Side-chain chemistry of a minibinder against a TubC docking domain protein

An exposed β-strand poses a double chemical problem. Its backbone offers hydrogen bonds that a partner must meet in register, while the nonpolar side chains around it need covering without stranding nearby charges away from water. The target here, the TubC N-terminal docking domain-containing protein from Azotobacter chroococcum, presented such a site to a 73-residue minibinder. All structures and binding effects below were computed rather than measured, and would need confirming by experiment.

Target sequence: MSISVSPLRRLSAIRTATPVDHPASNRSRMNVIEIIRWARDEGIALRVSGDRLEADDIAPPDLLAALRAQQGLLVEFLNAAGEHPRRKVWPVAVSGYRFFLIGPCMSRTQALALLRWRWSDAELLD

Starting binder sequence: SIEYPAEIFVNGRPNPARIRAENGKYVVDAEVERGGKIVRKRFSVDVKDEDSMFVSPKRIPEVADKFLKKLEQ

Co-folded model of the target and the binder:
């Protein structure tokens, strides 16, 4: 309901979590890309339906907590995958502090969702 | 020389970095996680910049691409 639906119980998604695949309690600060990679490593596909995040299988409790903690940014990030233009480098300002975000090729909305896990007041200077 | 701070996301993990022009090359000095340890990595990129004393924002995407390719090797 909150995360999964019946097609998400297929055998291909049954995997055991390995506790050594992620940092301990500091994972409450995981960014959207880290969480997406973690779900992929667990064999769990993520989809967005409206404003909700769905998984194709039952997630381990700590992954589920991370998904819930960042659901809003994950939804924004995943929904924006088709937006253009896409870039690898974005000039950023955070409270007057300037730096370059260098990452995978992302849309503008994806870049903001990535930044705002840590810098909620981040702005792009494009 | 002038440096620009950057956050380079490698395998989803942010890695703080500084980018500067030095001796006709661009230098990326970054902290990268390898085998569970944070290591400092310095990478020089042959991107000619005839103004040489300053990092050109136009060159940053090219520098980033070359740095990321080096990390994949």
């Amino acid at each position: 309901m909150s995360i999964s639906v019946s097609p998400l119980r297929r055998l291909s998604a049954i995997r055991t979590a390995t506790p050594v695949d992620h940092p301990a309690s500091n994972r409450s600060r995981m960014n959207v890309i880290e969480i997406i990679r973690w779900a992929r490593d667990e064999g769990i596909a993520l989809r967005v339906s409206g404003d909700r995040l769905e998984a194709d299988d039952i997630a381990p409790p700590d992954l589920l907590a991370a998904l819930r903690a960042q659901q809003g940014l994950l939804v924004e990030f995943l929904n924006a995958a088709g937006e253009h233009p896409r870039r690898k480098v974005w000039p950023v300002a955070v409270s007057g502090y300037r730096f370059f975000l260098i990452g995978p090729c992302m849309s503008r909305t994806q870049a903001l969702a990535l930044l705002r896990w840590r810098w909620s007041d981040a702005e792009l200077l494009d | 020389s002038i440096e620009y701070p950057a956050e380079i996301f490698v395998n989803g993990r942010p890695n703080p970095a500084r980018i500067r022009a030095e001796n006709g090359k661009y230098v990326v000095d970054a902290e990268v996680e390898r085998g569970g340890k944070i290591v400092r990595k310095r990478f020089s990129v042959d991107v000619k910049d005839e103004d040489s004393m300053f990092v050109s924002p136009k060159r940053i995407p090219e520098v980033a691409d070359k740095f990321l390719k080096k990390l994949e090797q």

In the starting model, the binder's first strand paired with the target's strand: binder Pro5, Glu7 and Phe9 made backbone hydrogen bonds along target Phe100 and Ile102. Side chains from this binder strand lay against target Phe99 through Ile102, while the binder's helix reached target Lys88 and Val89. Every replacement was made in the binder, on the best design so far, and judged against that design.

1. Mutant: Asp65→Glu; predicted classification: affinity-neutral. Asp65, in the binder's helix, had formed a salt bridge with target Lys88. Glutamate kept the negative charge on a chain one methylene longer, and it rested against that lysine without forming the bridge. This ion pair apparently offered little over simple packing, and the starting design was kept.

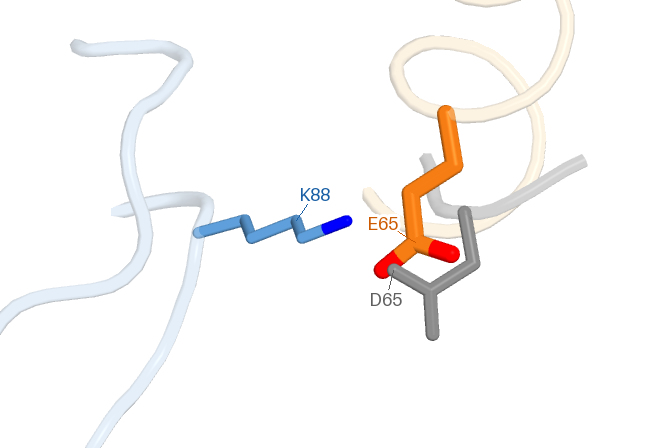
Asp65→Glu beside target Lys88, with the old side chain in gray, the new one in orange and the target in blue. Throughout, dashed lines are the polar contacts of just the one model drawn; some don't hold up in repeat predictions, and the text doesn't count them.

2. The Arg13→Lys variant was scored; the predicted verdict was inconsequential. In the binder's second strand, Arg13 had made a salt bridge with target Glu34 while lying near the like charge of target Arg27. Lysine preserved the bridge without that close approach, but binder Asn11 lost its backbone hydrogen bond to target Arg37. These small effects may have cancelled. Arg13 stayed.

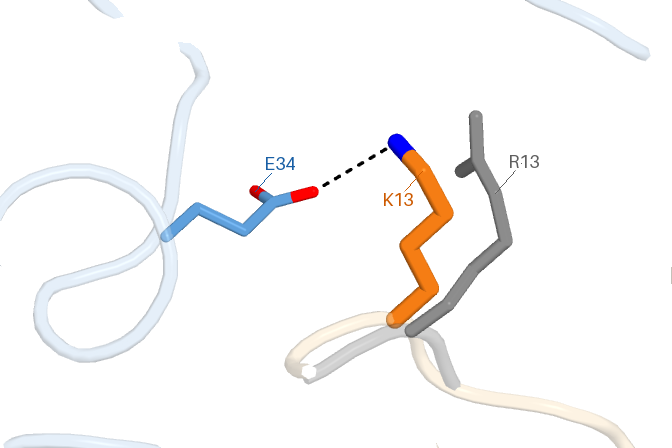
Arg13→Lys, shown with target Glu34.

3. Ile8→Trp was scored. Predicted verdict: neutral. Ile8, in the binder's first strand, had leaned on target Ile102, and the much larger indole did the same. Binder Ala6 and Leu68 also came into contact with that isoleucine. The position evidently had room for more nonpolar bulk, but the added packing brought no net advantage, so the replacement was not carried forward.

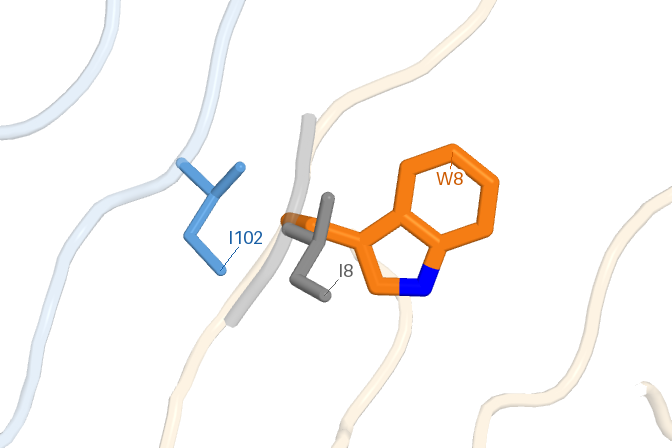
Ile8→Trp, shown with target Ile102.

4. Mutant: Ala6→Ser; predicted classification: affinity-reducing. The methyl group of Ala6, in the binder's first strand, had sat against the ring of target Phe100. The serine variant could not be placed reliably on the target, so its contacts were unknown. A plausible cost was bringing a hydroxyl into nonpolar surroundings, where it would give up water without finding a new partner. Alanine was retained.

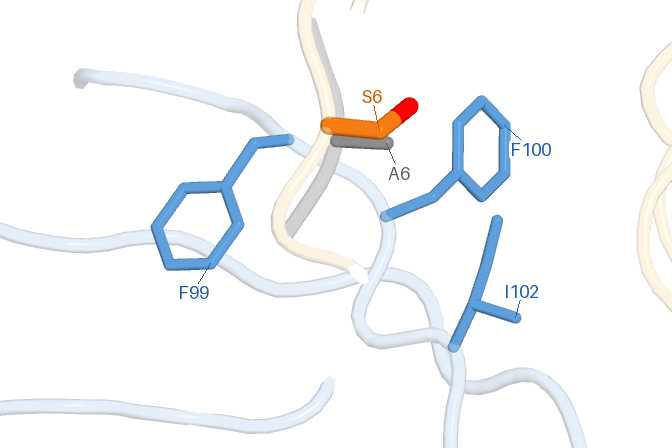
Ala6→Ser, with target Phe99, Phe100 and Ile102.

5. The Tyr4→Lys variant was scored; the predicted verdict was strongly detrimental. Tyr4, near the beginning of the binder's first strand, had also lain against target Phe100. With lysine, no dependable binding arrangement emerged. A flexible, charged chain is a poor substitute for a broad aromatic face, which suggested that the contact between the rings mattered. The starting design remained the best so far.

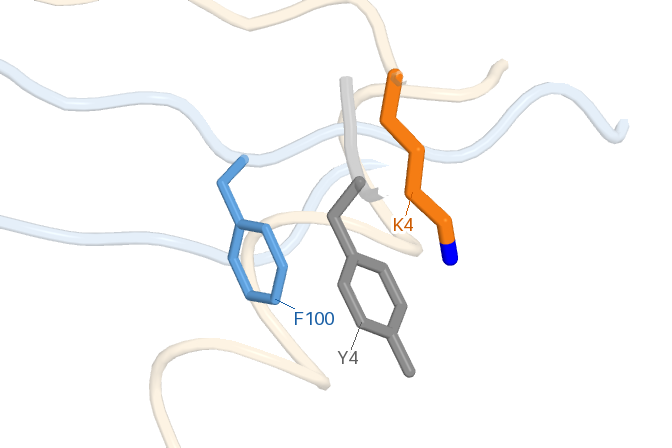
Tyr4→Lys, shown with target Phe100.

6. Ile60→Ser was scored. Predicted verdict: a large gain. Ile60, in the binder's helix, had touched target Val89 and Phe100, whereas serine made no lasting contact. The binder shifted, bringing its Ile19 onto those same target residues and its Ala6 onto target Ile102. In exchange, binder Pro61 left target Val89, binder Ala64 left target Ile102, and the salt bridge from binder Asp65 to target Lys88 opened. The branched isoleucine may have propped the binder away from a better fit, so a nonpolar contact need not be a helpful one. This variant became the best design so far, and Ser60 was carried forward.

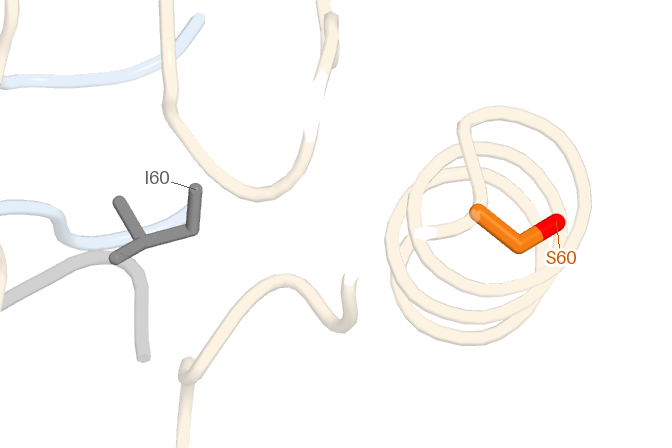
Close-up of Ile60→Ser in the binder.

7. Mutant: Phe9→Ser; predicted classification: strongly affinity-reducing. Phe9, in the binder's first strand, had set its ring against target Leu101 and Leu114 while its backbone hydrogen-bonded to target Ile102. The variant gave no trustworthy model of the complex. Serine could in principle make the same backbone bond, so the loss of the large nonpolar side chain was the likelier cause. Phe9 was kept.

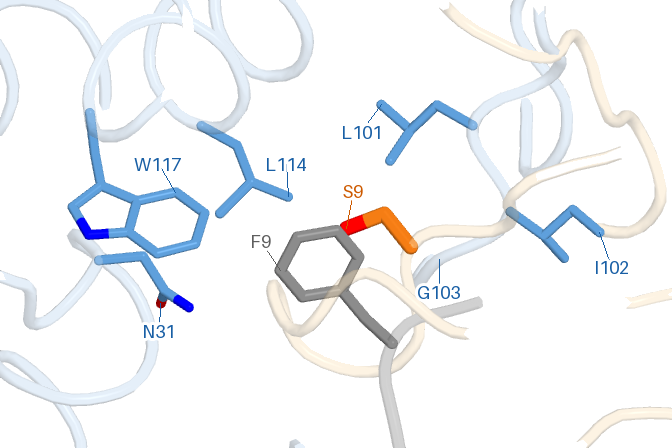
Phe9→Ser, with target residues including Leu101, Ile102, Leu114 and Trp117.

8. The Glu50→Leu variant was scored; the predicted verdict was strongly detrimental. Glu50, in a binder loop, had only grazed target His84, yet with leucine the binder's position became uncertain. So faint a contact did not explain so large an effect. Exchanging a charge for a nonpolar group might have disturbed the loop itself. Glutamate stayed.

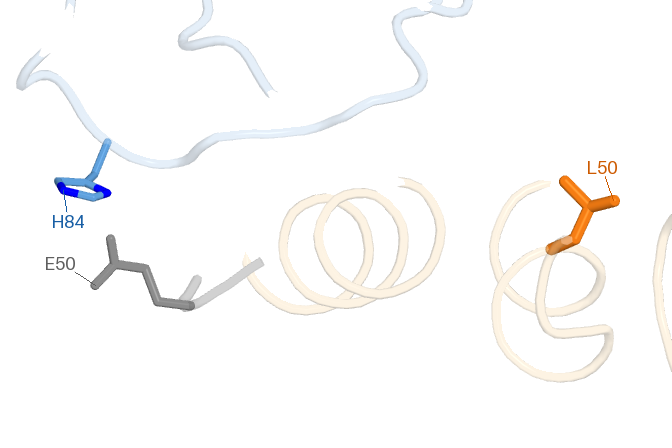
Glu50→Leu, shown with target His84.

9. Asp49→Ser was scored. Predicted verdict: a large loss. In the same binder loop, Asp49 had rested against target Arg86. Serine held no persistent contact, and the binder moved on the target. Although no salt bridge had been seen, a carboxylate near arginine could have helped to position the loop in a way that a neutral hydroxyl could not. The replacement was dropped.

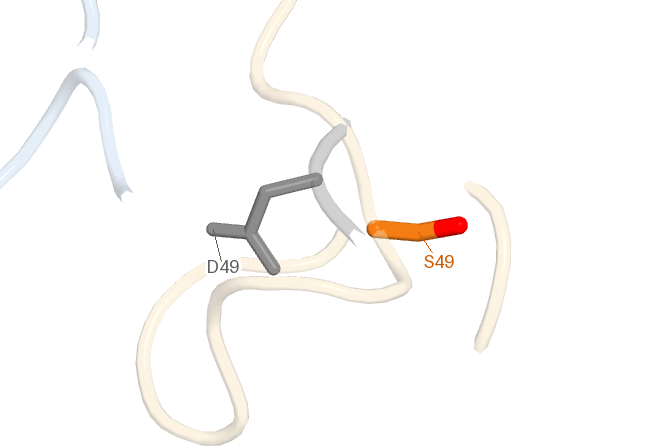
Close-up of Asp49→Ser in the binder.

10. Mutant: Ile19→Tyr; predicted classification: strongly affinity-reducing. In the best design so far, Ile19 of the binder's second strand fitted against target Val89, Phe100 and Ile102. With tyrosine, the complex could not be modelled convincingly. A long, flat ring tipped with a hydroxyl probably suited this nonpolar cluster less well than a compact aliphatic group. Isoleucine was retained.

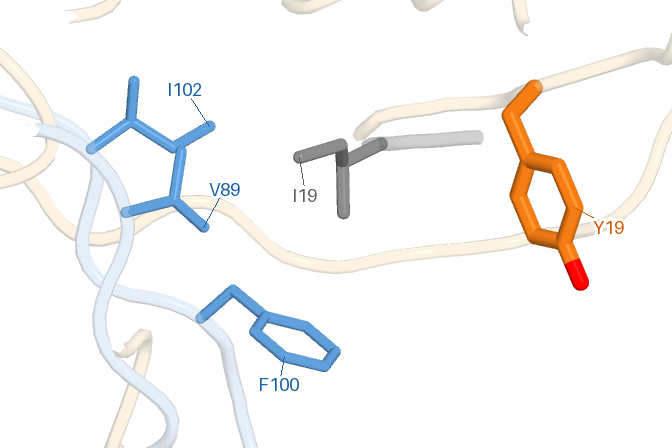
Ile19→Tyr, with target Val89, Phe100 and Ile102.

11. The Ile8→Val variant was scored; the predicted verdict was strongly detrimental. Valine is branched like isoleucine and equally at home in a strand, but it is one carbon smaller. It failed to keep the contact with target Ile102, and the binder shifted. Since tryptophan had been tolerated in the starting design, the position seemed to need a minimum reach more than an exact shape. Ile8 stayed.

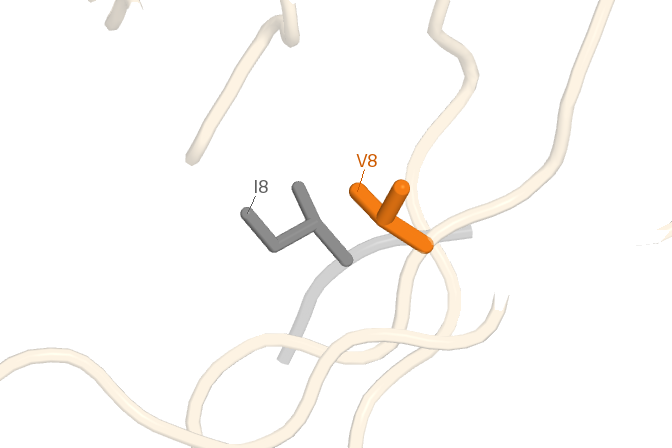
Close-up of Ile8→Val in the binder.

12. Ile8→Asn was scored. Predicted verdict: a large loss. A polar amide replaced the hydrocarbon that had met target Ile102, and no well-defined bound arrangement was found. Asparagine offers little nonpolar surface and is less favorable in strands. Together with the tryptophan and valine variants, this pointed to a need for a sufficiently large hydrophobic side chain. The best design so far was unchanged.

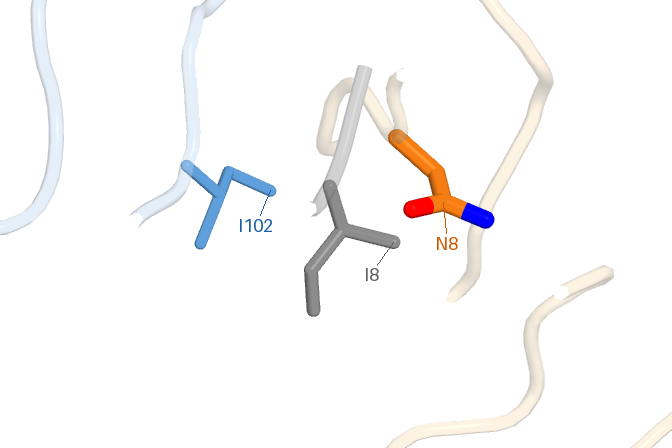
Ile8→Asn, shown with target Ile102.

13. Mutant: Gly12→Tyr; predicted classification: strongly affinity-reducing. Gly12, in the loop after the binder's first strand, had made a backbone hydrogen bond to target Asn31. The tyrosine variant's placement was too uncertain for contacts to be assigned. Glycine allows backbone angles that strain other residues, so tyrosine may have distorted the turn or simply crowded the neighboring target helix. Glycine was kept.

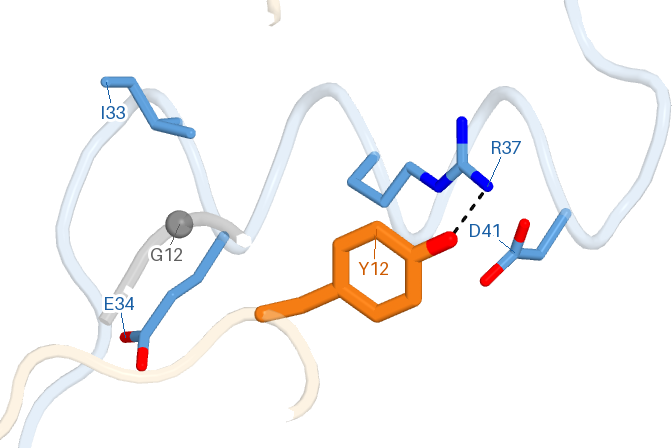
Gly12→Tyr, with target Ile33, Glu34, Arg37 and Asp41.

14. The Ala6→Trp variant was scored; the predicted verdict was strongly detrimental. Binder Ala6 by now touched both target Phe100 and Ile102, and tryptophan left the binder without a reliable seat. An indole was probably too large to fit while the strands stayed paired. Serine had also fared worse in the starting design, suggesting a position suited to something both small and nonpolar. Ala6 remained.

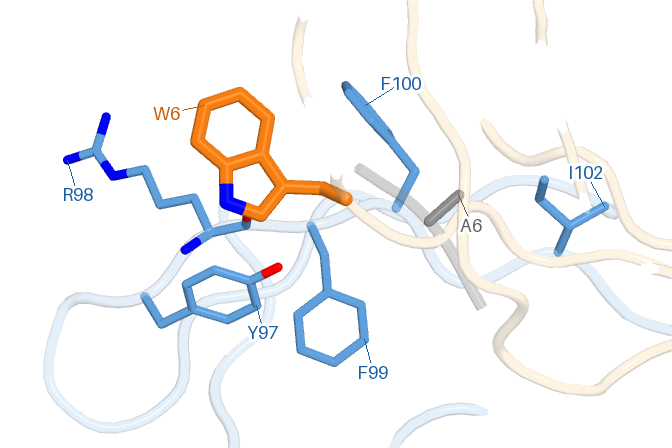
Ala6→Trp, with target Tyr97, Arg98, Phe99, Phe100 and Ile102.

15. Ile19→Lys was scored. Predicted verdict: a large loss. Lysine put a charge where binder Ile19 had met target Val89, Phe100 and Ile102, and no credible complex resulted. Removing water from an ammonium group is costly without an acidic partner. As with tyrosine, a longer and more polar residue appeared to fit poorly, though harm to the binder's own fold was also possible. The replacement was set aside.

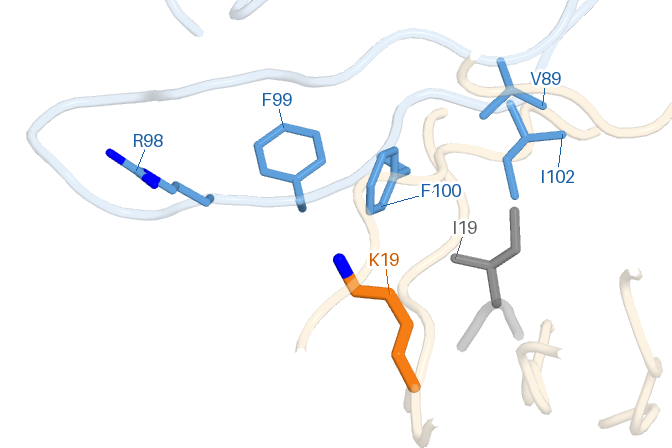
Ile19→Lys, with target residues including Val89, Phe100 and Ile102.

16. Mutant: Asp46→Asn; predicted classification: affinity-neutral. Asp46, in the binder's fourth strand, had merely brushed target Lys88. Asparagine, similar in shape but uncharged, made no regular contact with the target, while binder Asn11 settled against target Arg37. The charge at this peripheral position seemed to contribute little, and Asp46 stayed in place.

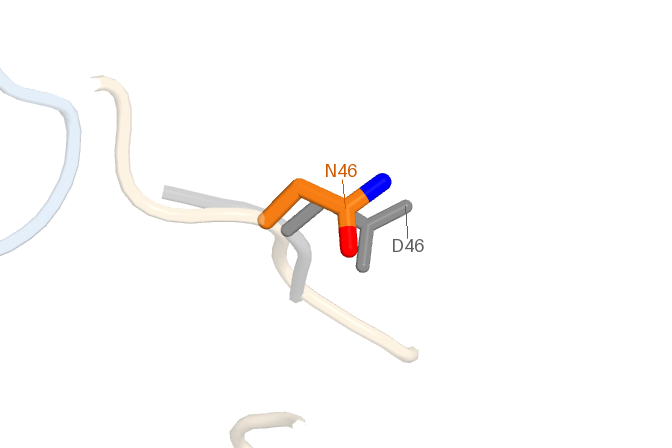
Close-up of Asp46→Asn in the binder.

17. The Asp51→Trp variant was scored; the predicted verdict was strongly detrimental. The binder's loop residue Asp51 had lain against target His84 and Pro85. Tryptophan found no stable partner, and the binder changed position. A salt bridge appeared between binder Glu7 and target Arg118 but evidently did not compensate. The bulky ring may have been unable to sit where the short acid had, and Asp51 was retained.

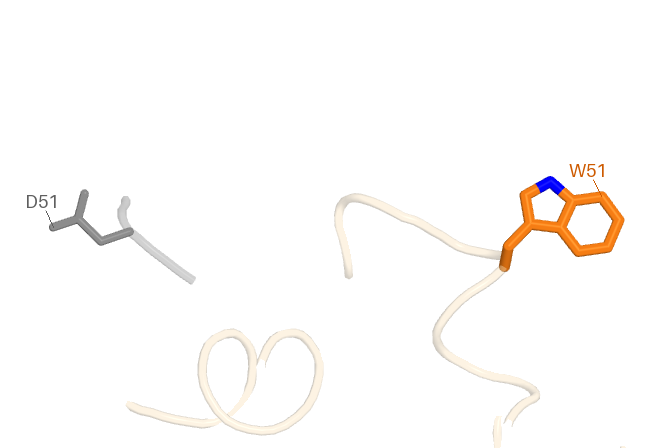
Close-up of Asp51→Trp in the binder.

18. Pro61→Asn was scored. Predicted verdict: a gain. Pro61, in the binder's helix, had lacked a lasting target contact since Ser60 was introduced. Asparagine lay against target Lys88 and hydrogen-bonded to its backbone, which proline's side chain cannot do. The binder shifted, so that its Asn11, Phe54 and Pro57 met target Arg37, Phe100 and Arg87, respectively. Binder Ala6 parted from target Ile102, and binder Ile19 from target Val89 and Phe100. The new hydrogen bond plausibly helped, although its effect could not be separated from the repositioning. Asn61 was carried forward.

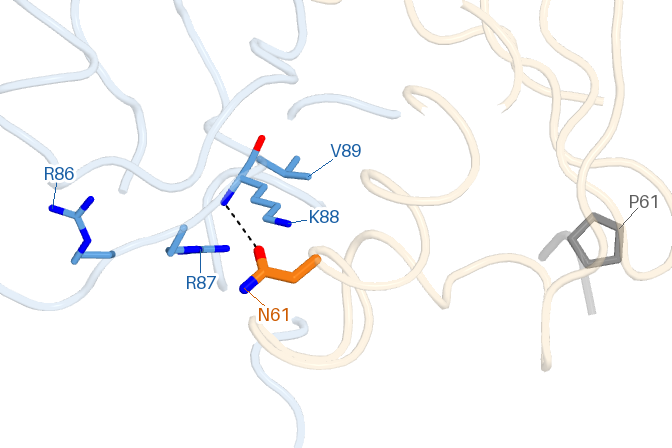
Pro61→Asn, with target Arg86, Arg87, Lys88 and Val89.

The best design overall carried Ile60→Ser + Pro61→Asn. It was predicted to bind far better than the starting design, and its interface was modelled with confidence.

Final binder sequence: SIEYPAEIFVNGRPNPARIRAENGKYVVDAEVERGGKIVRKRFSVDVKDEDSMFVSPKRSNEVADKFLKKLEQ

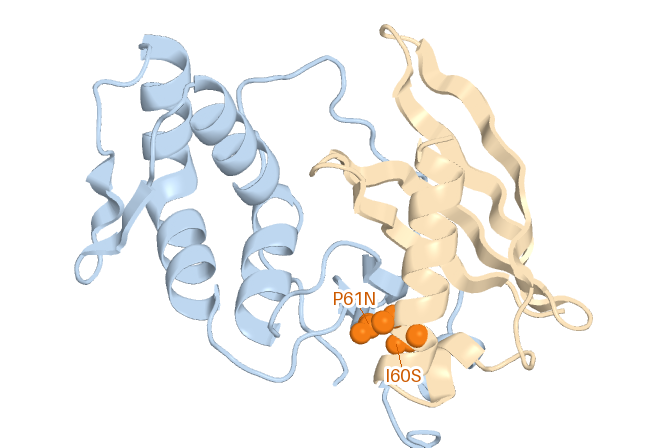
The whole final complex, with the target in pale blue, the binder in pale orange and the side chains that differ from the start as orange spheres.

The predictions favored a binder whose first strand paired with the backbone of target Phe100 and Ile102 and covered the nonpolar surface alongside. On that binder strand they favored an aromatic ring at position 4 and a small nonpolar residue at 6, both against target Phe100. Position 8 did best with a hydrophobic residue at least as large as isoleucine against target Ile102, and position 9 with phenylalanine against target Leu101, Leu114 and Trp117. Glycine was preferred at binder position 12. So was isoleucine at 19, although it was tested only before the final shift took it out of the interface.

In the binder's helix, the predictions favored a small serine at 60, which touched target Val89 in the final model, and an asparagine at 61 that could reach the backbone of target Lys88. In that arrangement binder Asp65 again formed its salt bridge with target Lys88, binder Met53 and Phe54 covered target Phe100, and binder Phe67 met target Ile102. The changes to avoid, by these predictions, were polar or charged replacements in the nonpolar patch, a shorter side chain at binder position 8, bulk at 6 or 12, and the tested departures from the acidic loop of binder Asp49, Glu50 and Asp51.